Side-chain substitutions in a nanobody directed at a methyltransferase DNA-binding domain

The target is a methylated-DNA-[protein]-cysteine S-methyltransferase DNA-binding domain-containing protein from Cellvibrionaceae.

Target sequence: MINSHPHSHKKSEPPTEPISKEEALYLALSKIPKGKVITYGDLATLAGRPGAARWAGTMLKRLPKDTTLPWHRVINSHGTLSLREYTHRIELQRARLQEEGILFKGDKIPLSIYRW

Starting nanobody, numbered sequentially along the chain: QVQLVESGGGLVQPGGSLRLSCVDSRSISRIVAQNWYRQAPGKERELVAALIISRYENYADSVKGRFTISRDNAKNTVYLQMRDLKPEDTAVYYCNLENLLRGSDSPWGQGTQVTVSS

A model of the two together, with the target as the first chain:
């Protein structure tokens, strides 16, 4: 799915105040297409905080368990699911990515194929 | 809390246009999606368009290029502008408010009927 970037001529009326870095992170997260992944560093950059991968991971850890935001599409820069840093549900994350059509090579996701 | 109210449906010929309205008097988090769904007889309710965090428009493939979602903040109203309507667009249209963080939706309203026929 091709997203419209924020400066395209949409008819929606944006909020009168600038969005926060947290809101920008959630917006970027919501845009990740099914069957694609990004890294924590990619997410931080998209949220306007390049280099803040750890902050991005902390934000994902704080998401409520019943969120519909696609946190499962965010992985580490090595192409693997992190066991100890950003999500406690590695098994769920793997299952969701597989359901979306991602083919793991061992424990790795081939970023050359699936990185958005 | 408050049930959303849809309006603007009607009978229209193929190729015609309609603008649906959804009044939302919410006081909810800004981390929301404002959605339009439709349900044709005998079919499951399907997402048609979403306005995510008042910034990102997302559309079902079947309506891309023909439908536009927008919001008027002064009127607390979300619109679905439908153009080049086809018989396949015939359905009851519903709006809802999705809390993205908590994965919850507003209650469904009555919806508004759109009928496209010659």
């Amino acid at each position: 799915m091709i997203n419209s970037h924020p400066h395209s001529h949409k008819k929606s009326e944006p909020p009168t105040e600038p969005i926060s870095k947290e809101e920008a992170l959630y917006l970027a997260l919501s845009k990740i297409p099914k069957g694609k992944v990004i890294t924590y560093g990619d997410l931080a950059t998209l949220a306007g905080r390049p280099g803040a991968a750890r902050w991005a991971g902390t934000m994902l850890k704080r998401l409520p368990k019943d969120t519909t935001l696609p946190w499962h599409r965010v992985i580490n820069s090595h192409g693997t699911l992190s066991l100890r840093e950003y999500t406690h549900r590695i098994e769920l994350q793997r299952a969701r990515l597989q359901e979306e059509g991602i083919l793991f090579k061992g424990d790795k996701i081939p970023l050359s194929i699936y990185r958005w | 809390q408050v049930q959303l109210v849809e309006s603007g449906g009607g009978l229209v010929q193929p190729g015609g246009s309609l603008r649906l309205s959804c009044v939302d008097s919410r006081s909810i988090s800004r981390i929301v999606a404002q959605n339009w769904y439709r349900q044709a007889p005998g079919k499951e309710r399907e997402l048609v368009a979403a306005l995510i965090i008042s910034r990102y428009e997302n559309y079902a493939d079947s309506v891309k290029g023909r439908f536009t979602i927008s919001r008027d903040n002064a009127k607390n109203t979300v619109y679905l502008q439908m153009r080049d309507l086809k018989p396949e667009d015939t359905a009851v249209y519903y709006c809802n408010l999705e809390n993205l963080l908590r994965g919850s939706d507003s209650p469904w309203g009555q919806g508004t009927q759109v009928t496209v026929s010659s």

All structures and effects on binding described here are computed predictions, not laboratory measurements.

The binder bearing L51→T, Y56→I and E98→N is predicted to hold the target far less well than the parent sequence. In the parent, Y56 in CDR2 rests against target K31, E98 in CDR3 hydrogen-bonds to target T68, and L51 has no steady contact. The variant has no reliable bound position, and no single substitution can be blamed.

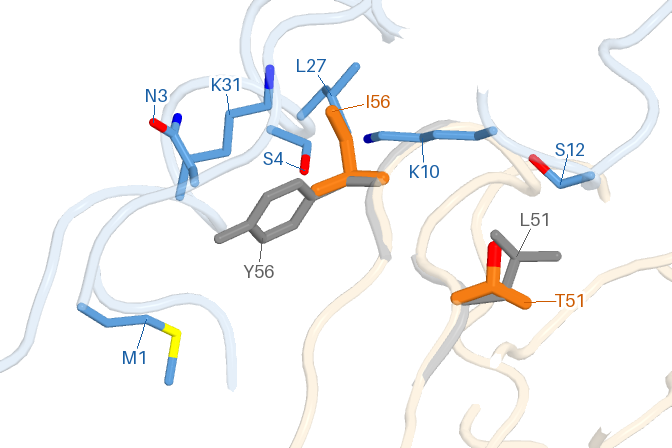
Binder Y56→I and L51→T overlaid on the parent pose near target L27 and K31, with old side chains gray, new ones orange and target residues blue. Only one of the repeated predictions is pictured each time, with dashes for its possible hydrogen bonds; the text counts only contacts that most of the models share.

With G103→Y, the binder underperforms the parent sequence in prediction. G103 in CDR3 forms a main-chain hydrogen bond with target D66, whereas the variant cannot be placed with confidence. Glycine may allow a close approach that a bulky ring prevents.

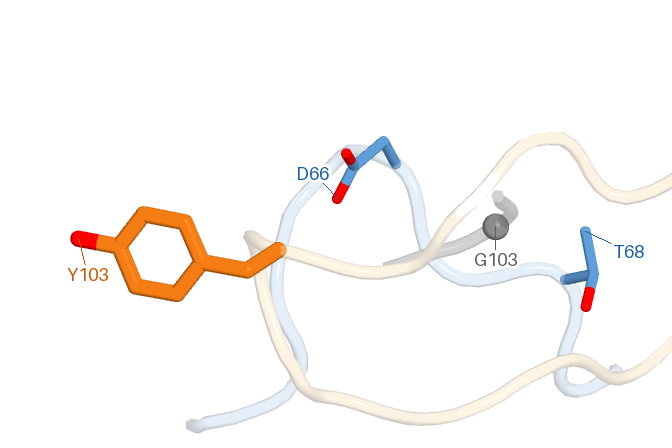
Binder G103→Y overlaid on the parent pose, with target D66 and T68.

The CDR1 substitution R30→K weakens predicted binding. Lysine keeps both the packing and the salt bridge with target E23, but the binder shifts and its L101 loses a main-chain hydrogen bond to target T67. Conserving a charge does not guarantee that distant contacts survive.

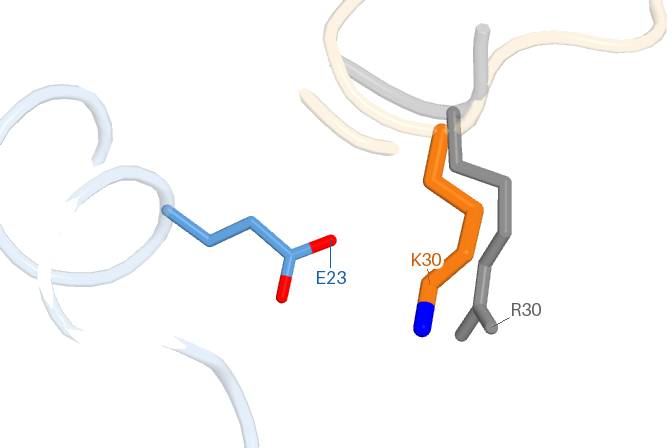
Binder R30→K beside target E23, with the parent overlaid on the variant's pose.

For I31→L, the computed verdict is a large loss. I31 in CDR1 lies against E23 and Y26 of a target helix, and its isomer yields no dependable complex. Branching close to the backbone may matter more here than greasiness alone.

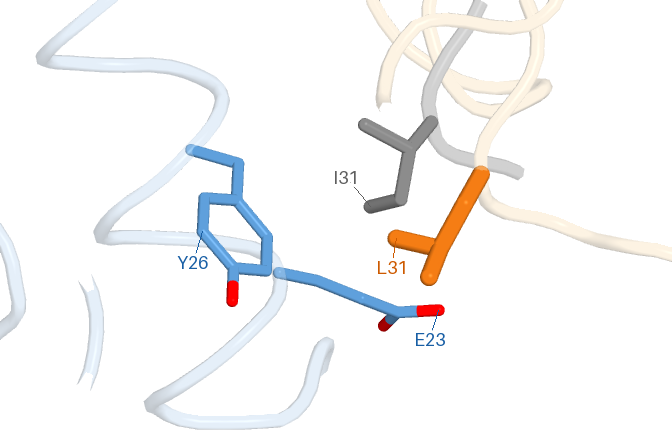
Binder I31→L with target E23 and Y26.

The binder bearing S54→R is expected to grip the target better than the parent sequence. Neither side chain at this CDR2 position makes a steady contact, but the binder moves and its I53 gains packing against target E23. The benefit may therefore be indirect. This variant becomes the parent.

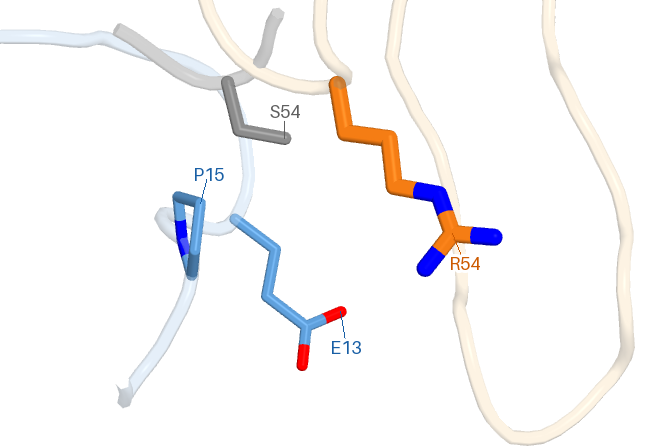
Binder S54→R with target E13 and P15.

With E98→R, the modelled binder falls far short of the parent sequence. E98 now hydrogen-bonds to target T67 and T68, including the backbone of T68, and packs against T67. Arginine leaves the complex undefined, plausibly because a hydrogen-bond donor cannot replace a carboxylate acceptor at this threonine loop.

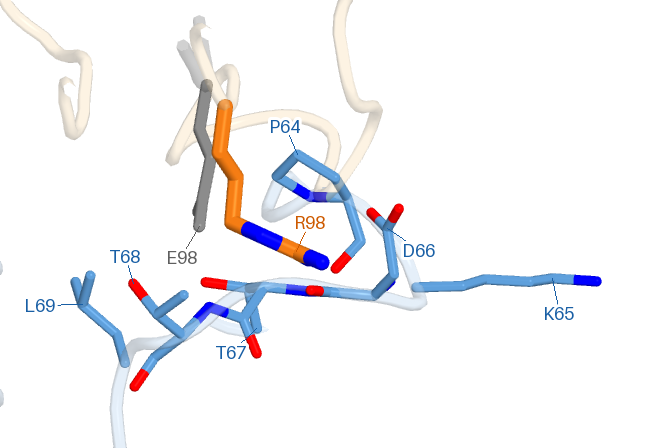
Binder E98→R overlaid on the parent pose, with the target loop from P64 to L69.

Together, I52→E, Y56→I and E98→Y greatly weaken predicted binding. They alter the CDR2 contacts of I52 with target S30 and Y56 with target K31, and remove the carboxylate that binds the threonine loop. No trustworthy pose emerges, and any of the three could be responsible.

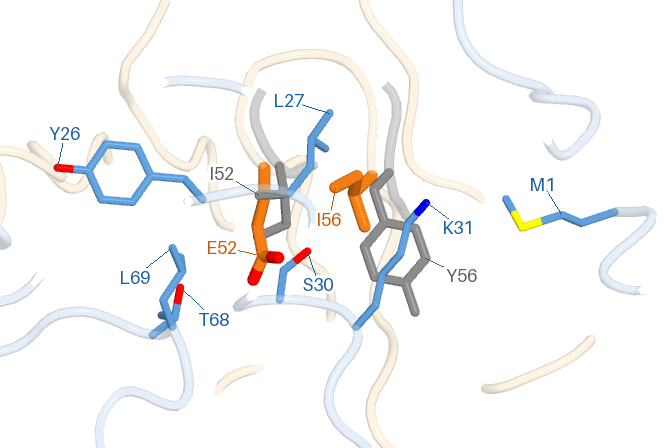
Binder Y56→I and I52→E overlaid on the parent pose, with target Y26, L27, S30 and K31.

For N35→K, N99→V and R102→N, the computed verdict is a large gain. Position 35 in CDR1 only grazes target T68 before and after, as position 99 in CDR3 does target P64, while N102 gives up the salt bridge that R102 made with target D66. The binder repositions, and its L101 gains packing against target R62 and L63 and a main-chain hydrogen bond to R62. A better-seated CDR3 may outweigh the lost ion pair, although the credit cannot be divided. All three substitutions enter the parent sequence.

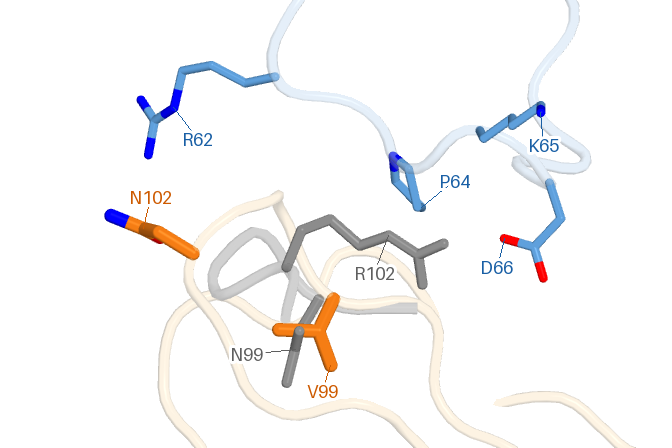
Binder R102→N and N99→V with target R62, P64, K65 and D66.

The binder bearing R54→W is predicted to adhere less well than the parent sequence. In the current parent, R54 forms salt bridges with target E17 and E23. Tryptophan finds no steady partner and the pose changes, suggesting that bulk cannot stand in for positive charge.

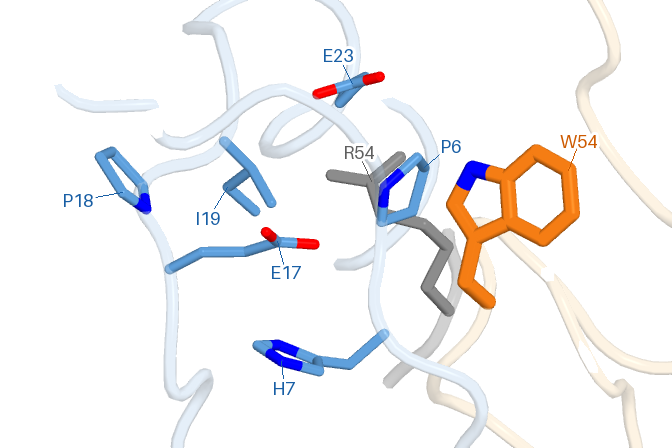
Binder R54→W with target E17, P18, I19 and E23.

With E98→R introduced into this newer parent, the binder performs far worse in prediction. E98 retains its hydrogen bonds to target T67 and T68 and also lies against target P64. Arginine again gives no credible pose, so its poor fit holds in both backgrounds.

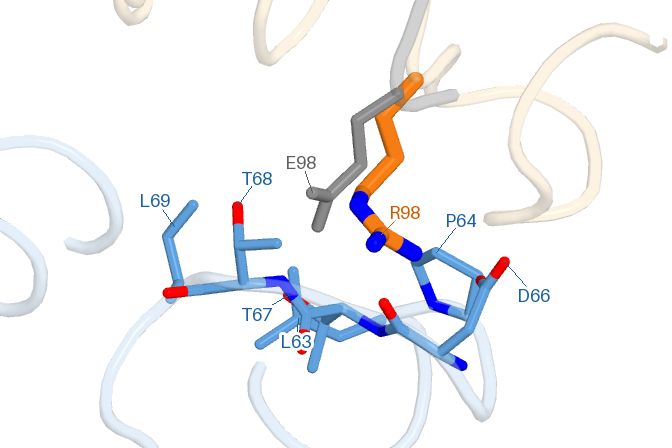
Binder E98→R overlaid on the parent pose, with target P64, T67 and T68.

The combination I52→V, E98→S and L101→D sharply weakens modelled binding, and no bound position is well supported. Valine shortens the side chain touching target S30, serine probably cannot reach the threonine loop, and aspartate puts a charge where leucine packed against target R62, L63 and P64. Their effects cannot be separated.

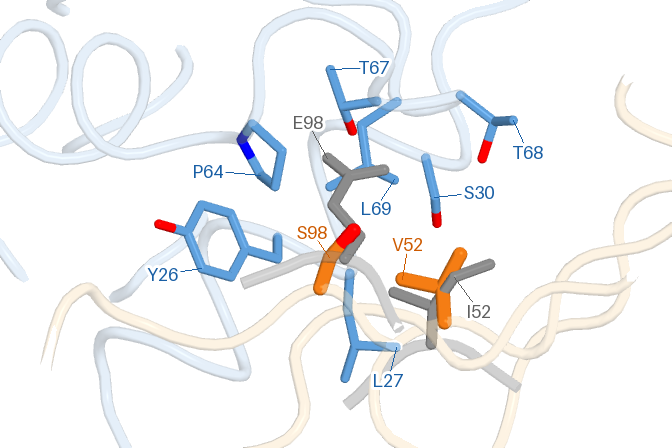
Binder E98→S and I52→V with target S30, P64, T67 and T68.

For R54→N, the computed verdict is a large loss. Both salt bridges, to target E17 and E23, disappear without replacement, and the binder shifts. Since a small polar residue fares poorly as well as a large aromatic one, this acidic site seems to call for a long cation.

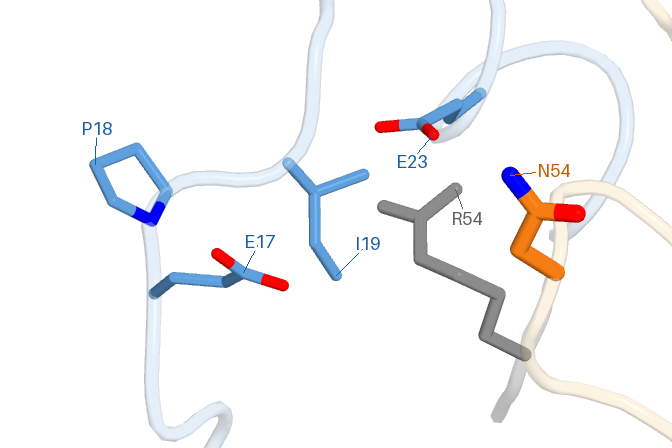
Binder R54→N with target E17, P18, I19 and E23.

The binder bearing L101→R is expected to hold the target about as well as the parent sequence, which is retained. In a shifted pose, arginine keeps the packing and main-chain hydrogen bond with target R62 but loses touch with target L63 and P64. The backbone bond and an aliphatic stem may be enough here.

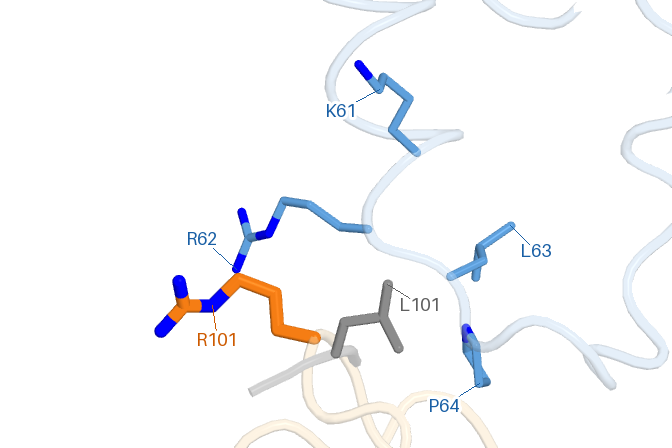
Binder L101→R with target K61, R62, L63 and P64.

With R54→Y, Y56→P and V99→A, the binder is predicted to lag far behind the parent sequence. The variant, which settles into no reliable pose, lacks the cation facing target E17 and E23 and the ring lying against target S30 and K31. Proline may also distort CDR2, while V99 had only brushed target P64. The individual costs are unknown.

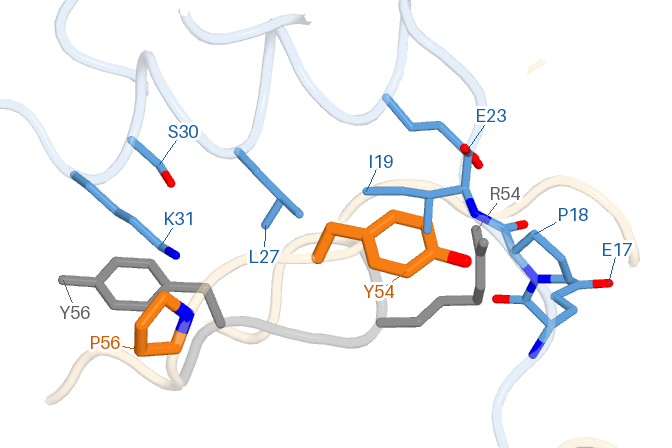
Binder R54→Y and Y56→P overlaid on the parent pose, with target E17, E23, S30 and K31.

The substitution I52→N greatly weakens predicted binding. I52 packs against target S30, and with asparagine the complex becomes uncertain. An amide of similar size apparently cannot do the work of this branched hydrocarbon.

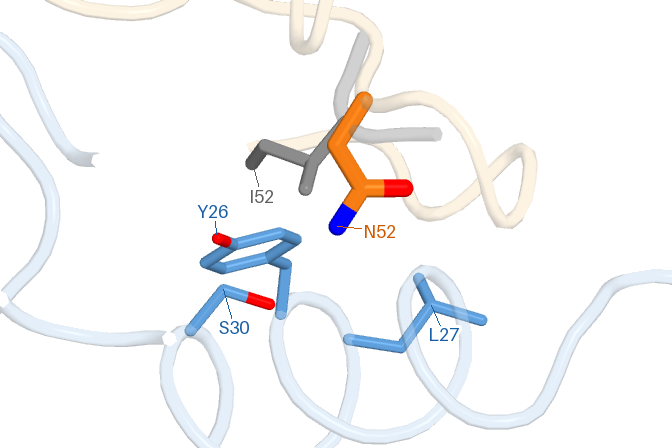
Binder I52→N overlaid on the parent pose, with target Y26, L27 and S30.

For I52→L, R54→Y and R55→D, the computed verdict is a large loss. In the parent, R55 in CDR2 hydrogen-bonds to the backbone of target E17 and lies against target L27. The variant has no convincing pose. Trading two arginines for a neutral ring and an acid probably suits the target's glutamates badly, though the reshaped contact with target S30 may contribute.

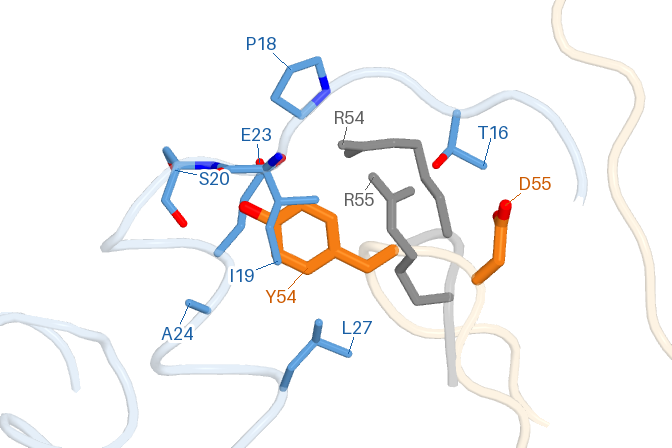
Binder R55→D and R54→Y overlaid on the parent pose, with target I19, E23 and L27.

The binder bearing I52→T is predicted to bind much more weakly than the parent sequence. The pose moves, and threonine merely skims target T68 instead of packing against target S30. Threonine shares the branching of isoleucine but is smaller and polar, so branching alone seems insufficient.

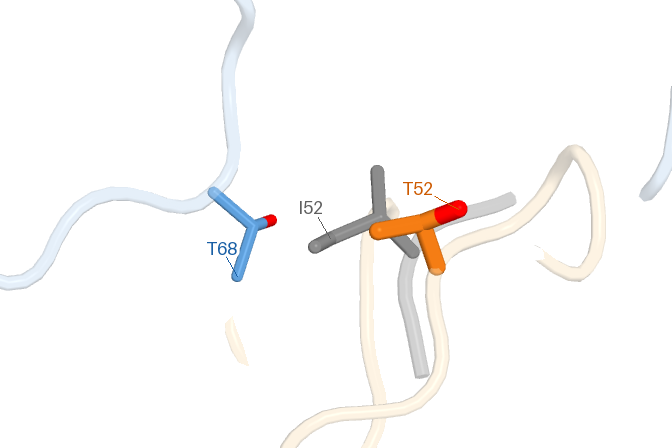
Binder I52→T beside target T68, with the parent overlaid on the variant's pose.

With K35→N, R54→G and V99→N, the modelled binder greatly underperforms the parent sequence. Positions 35 and 99 revert to their starting residues and remain marginal contacts, while glycine forfeits the salt bridges to target E17 and E23. As the binder shifts, its I52, R55 and E98 gain packing against target L69, I19 and T68, respectively. However, I53 leaves target Y26, E98 leaves target P64, and R55 loses its bond to the target E17 backbone. The result agrees with the other changes at position 54 but does not isolate that one.

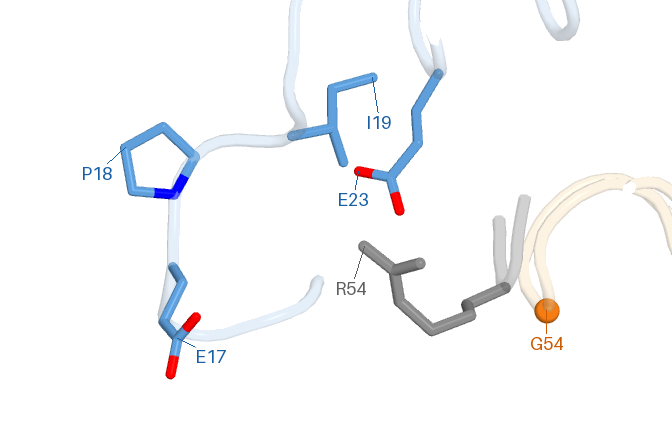
Binder R54→G with target E17, P18, I19 and E23.

The substitution I52→M severely weakens predicted binding. Methionine is hydrophobic, yet the packing against target S30 gives way to an unresolved complex. Taken with asparagine and threonine, this suggests that the position needs both the shape and the nonpolar character of isoleucine.

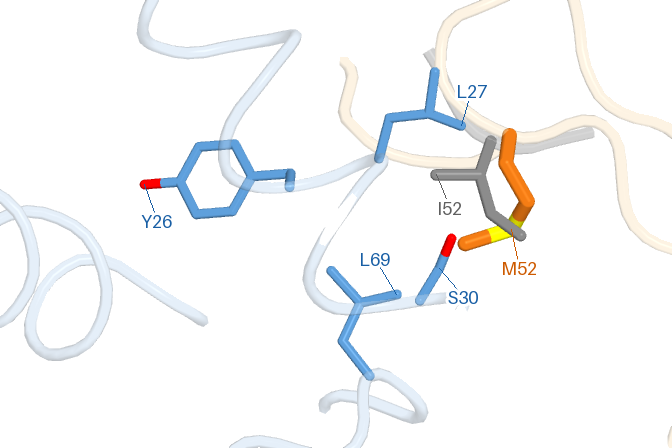
Binder I52→M with target Y26, L27, S30 and L69.

The best design carries N35→K, S54→R, N99→V and R102→N. It is predicted to bind far better than the starting nanobody, with a confidently modelled interface.

Final sequence: QVQLVESGGGLVQPGGSLRLSCVDSRSISRIVAQKWYRQAPGKERELVAALIIRRYENYADSVKGRFTISRDNAKNTVYLQMRDLKPEDTAVYYCNLEVLLNGSDSPWGQGTQVTVSS

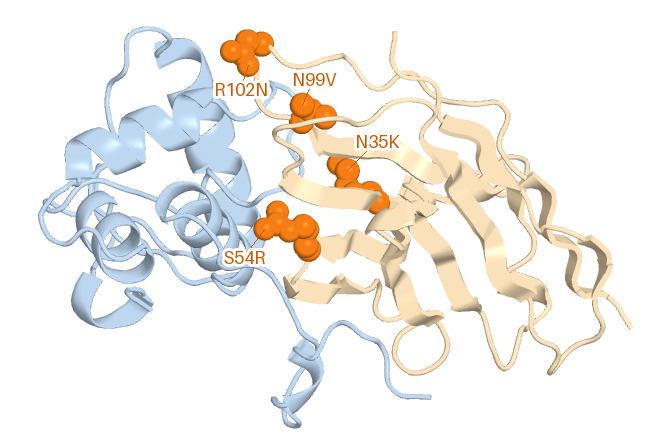
The final complex, with the target pale blue, the binder pale orange and side chains that differ from the start as orange spheres.

The predictions favor a binder that engages both the target helix spanning E23 to K31 and the stretch from R62 to L69. In CDR2, they favor a long cation at 54 for target E17 and E23, and isoleucine at 52 against target S30. Binder I53 covers target E23, Y26 and L27, flanked by R55 and Y56, although these three are never varied alone. In CDR3, the preferred arrangement has a carboxylate at 98 for target T67 and T68, L100 against target Y26, R62 and L63, and a backbone bond from position 101, leucine or arginine, to target R62. Binder V32 adds nonpolar contact with target L69, and K35, V99 and N102 are favored as a set.

The models argue against removing the charge at binder position 54, reversing it at 98, or putting polar or unbranched residues at 52. In the starting background they also disfavor a bulky ring at 103 and even conservative exchanges at 30 and 31.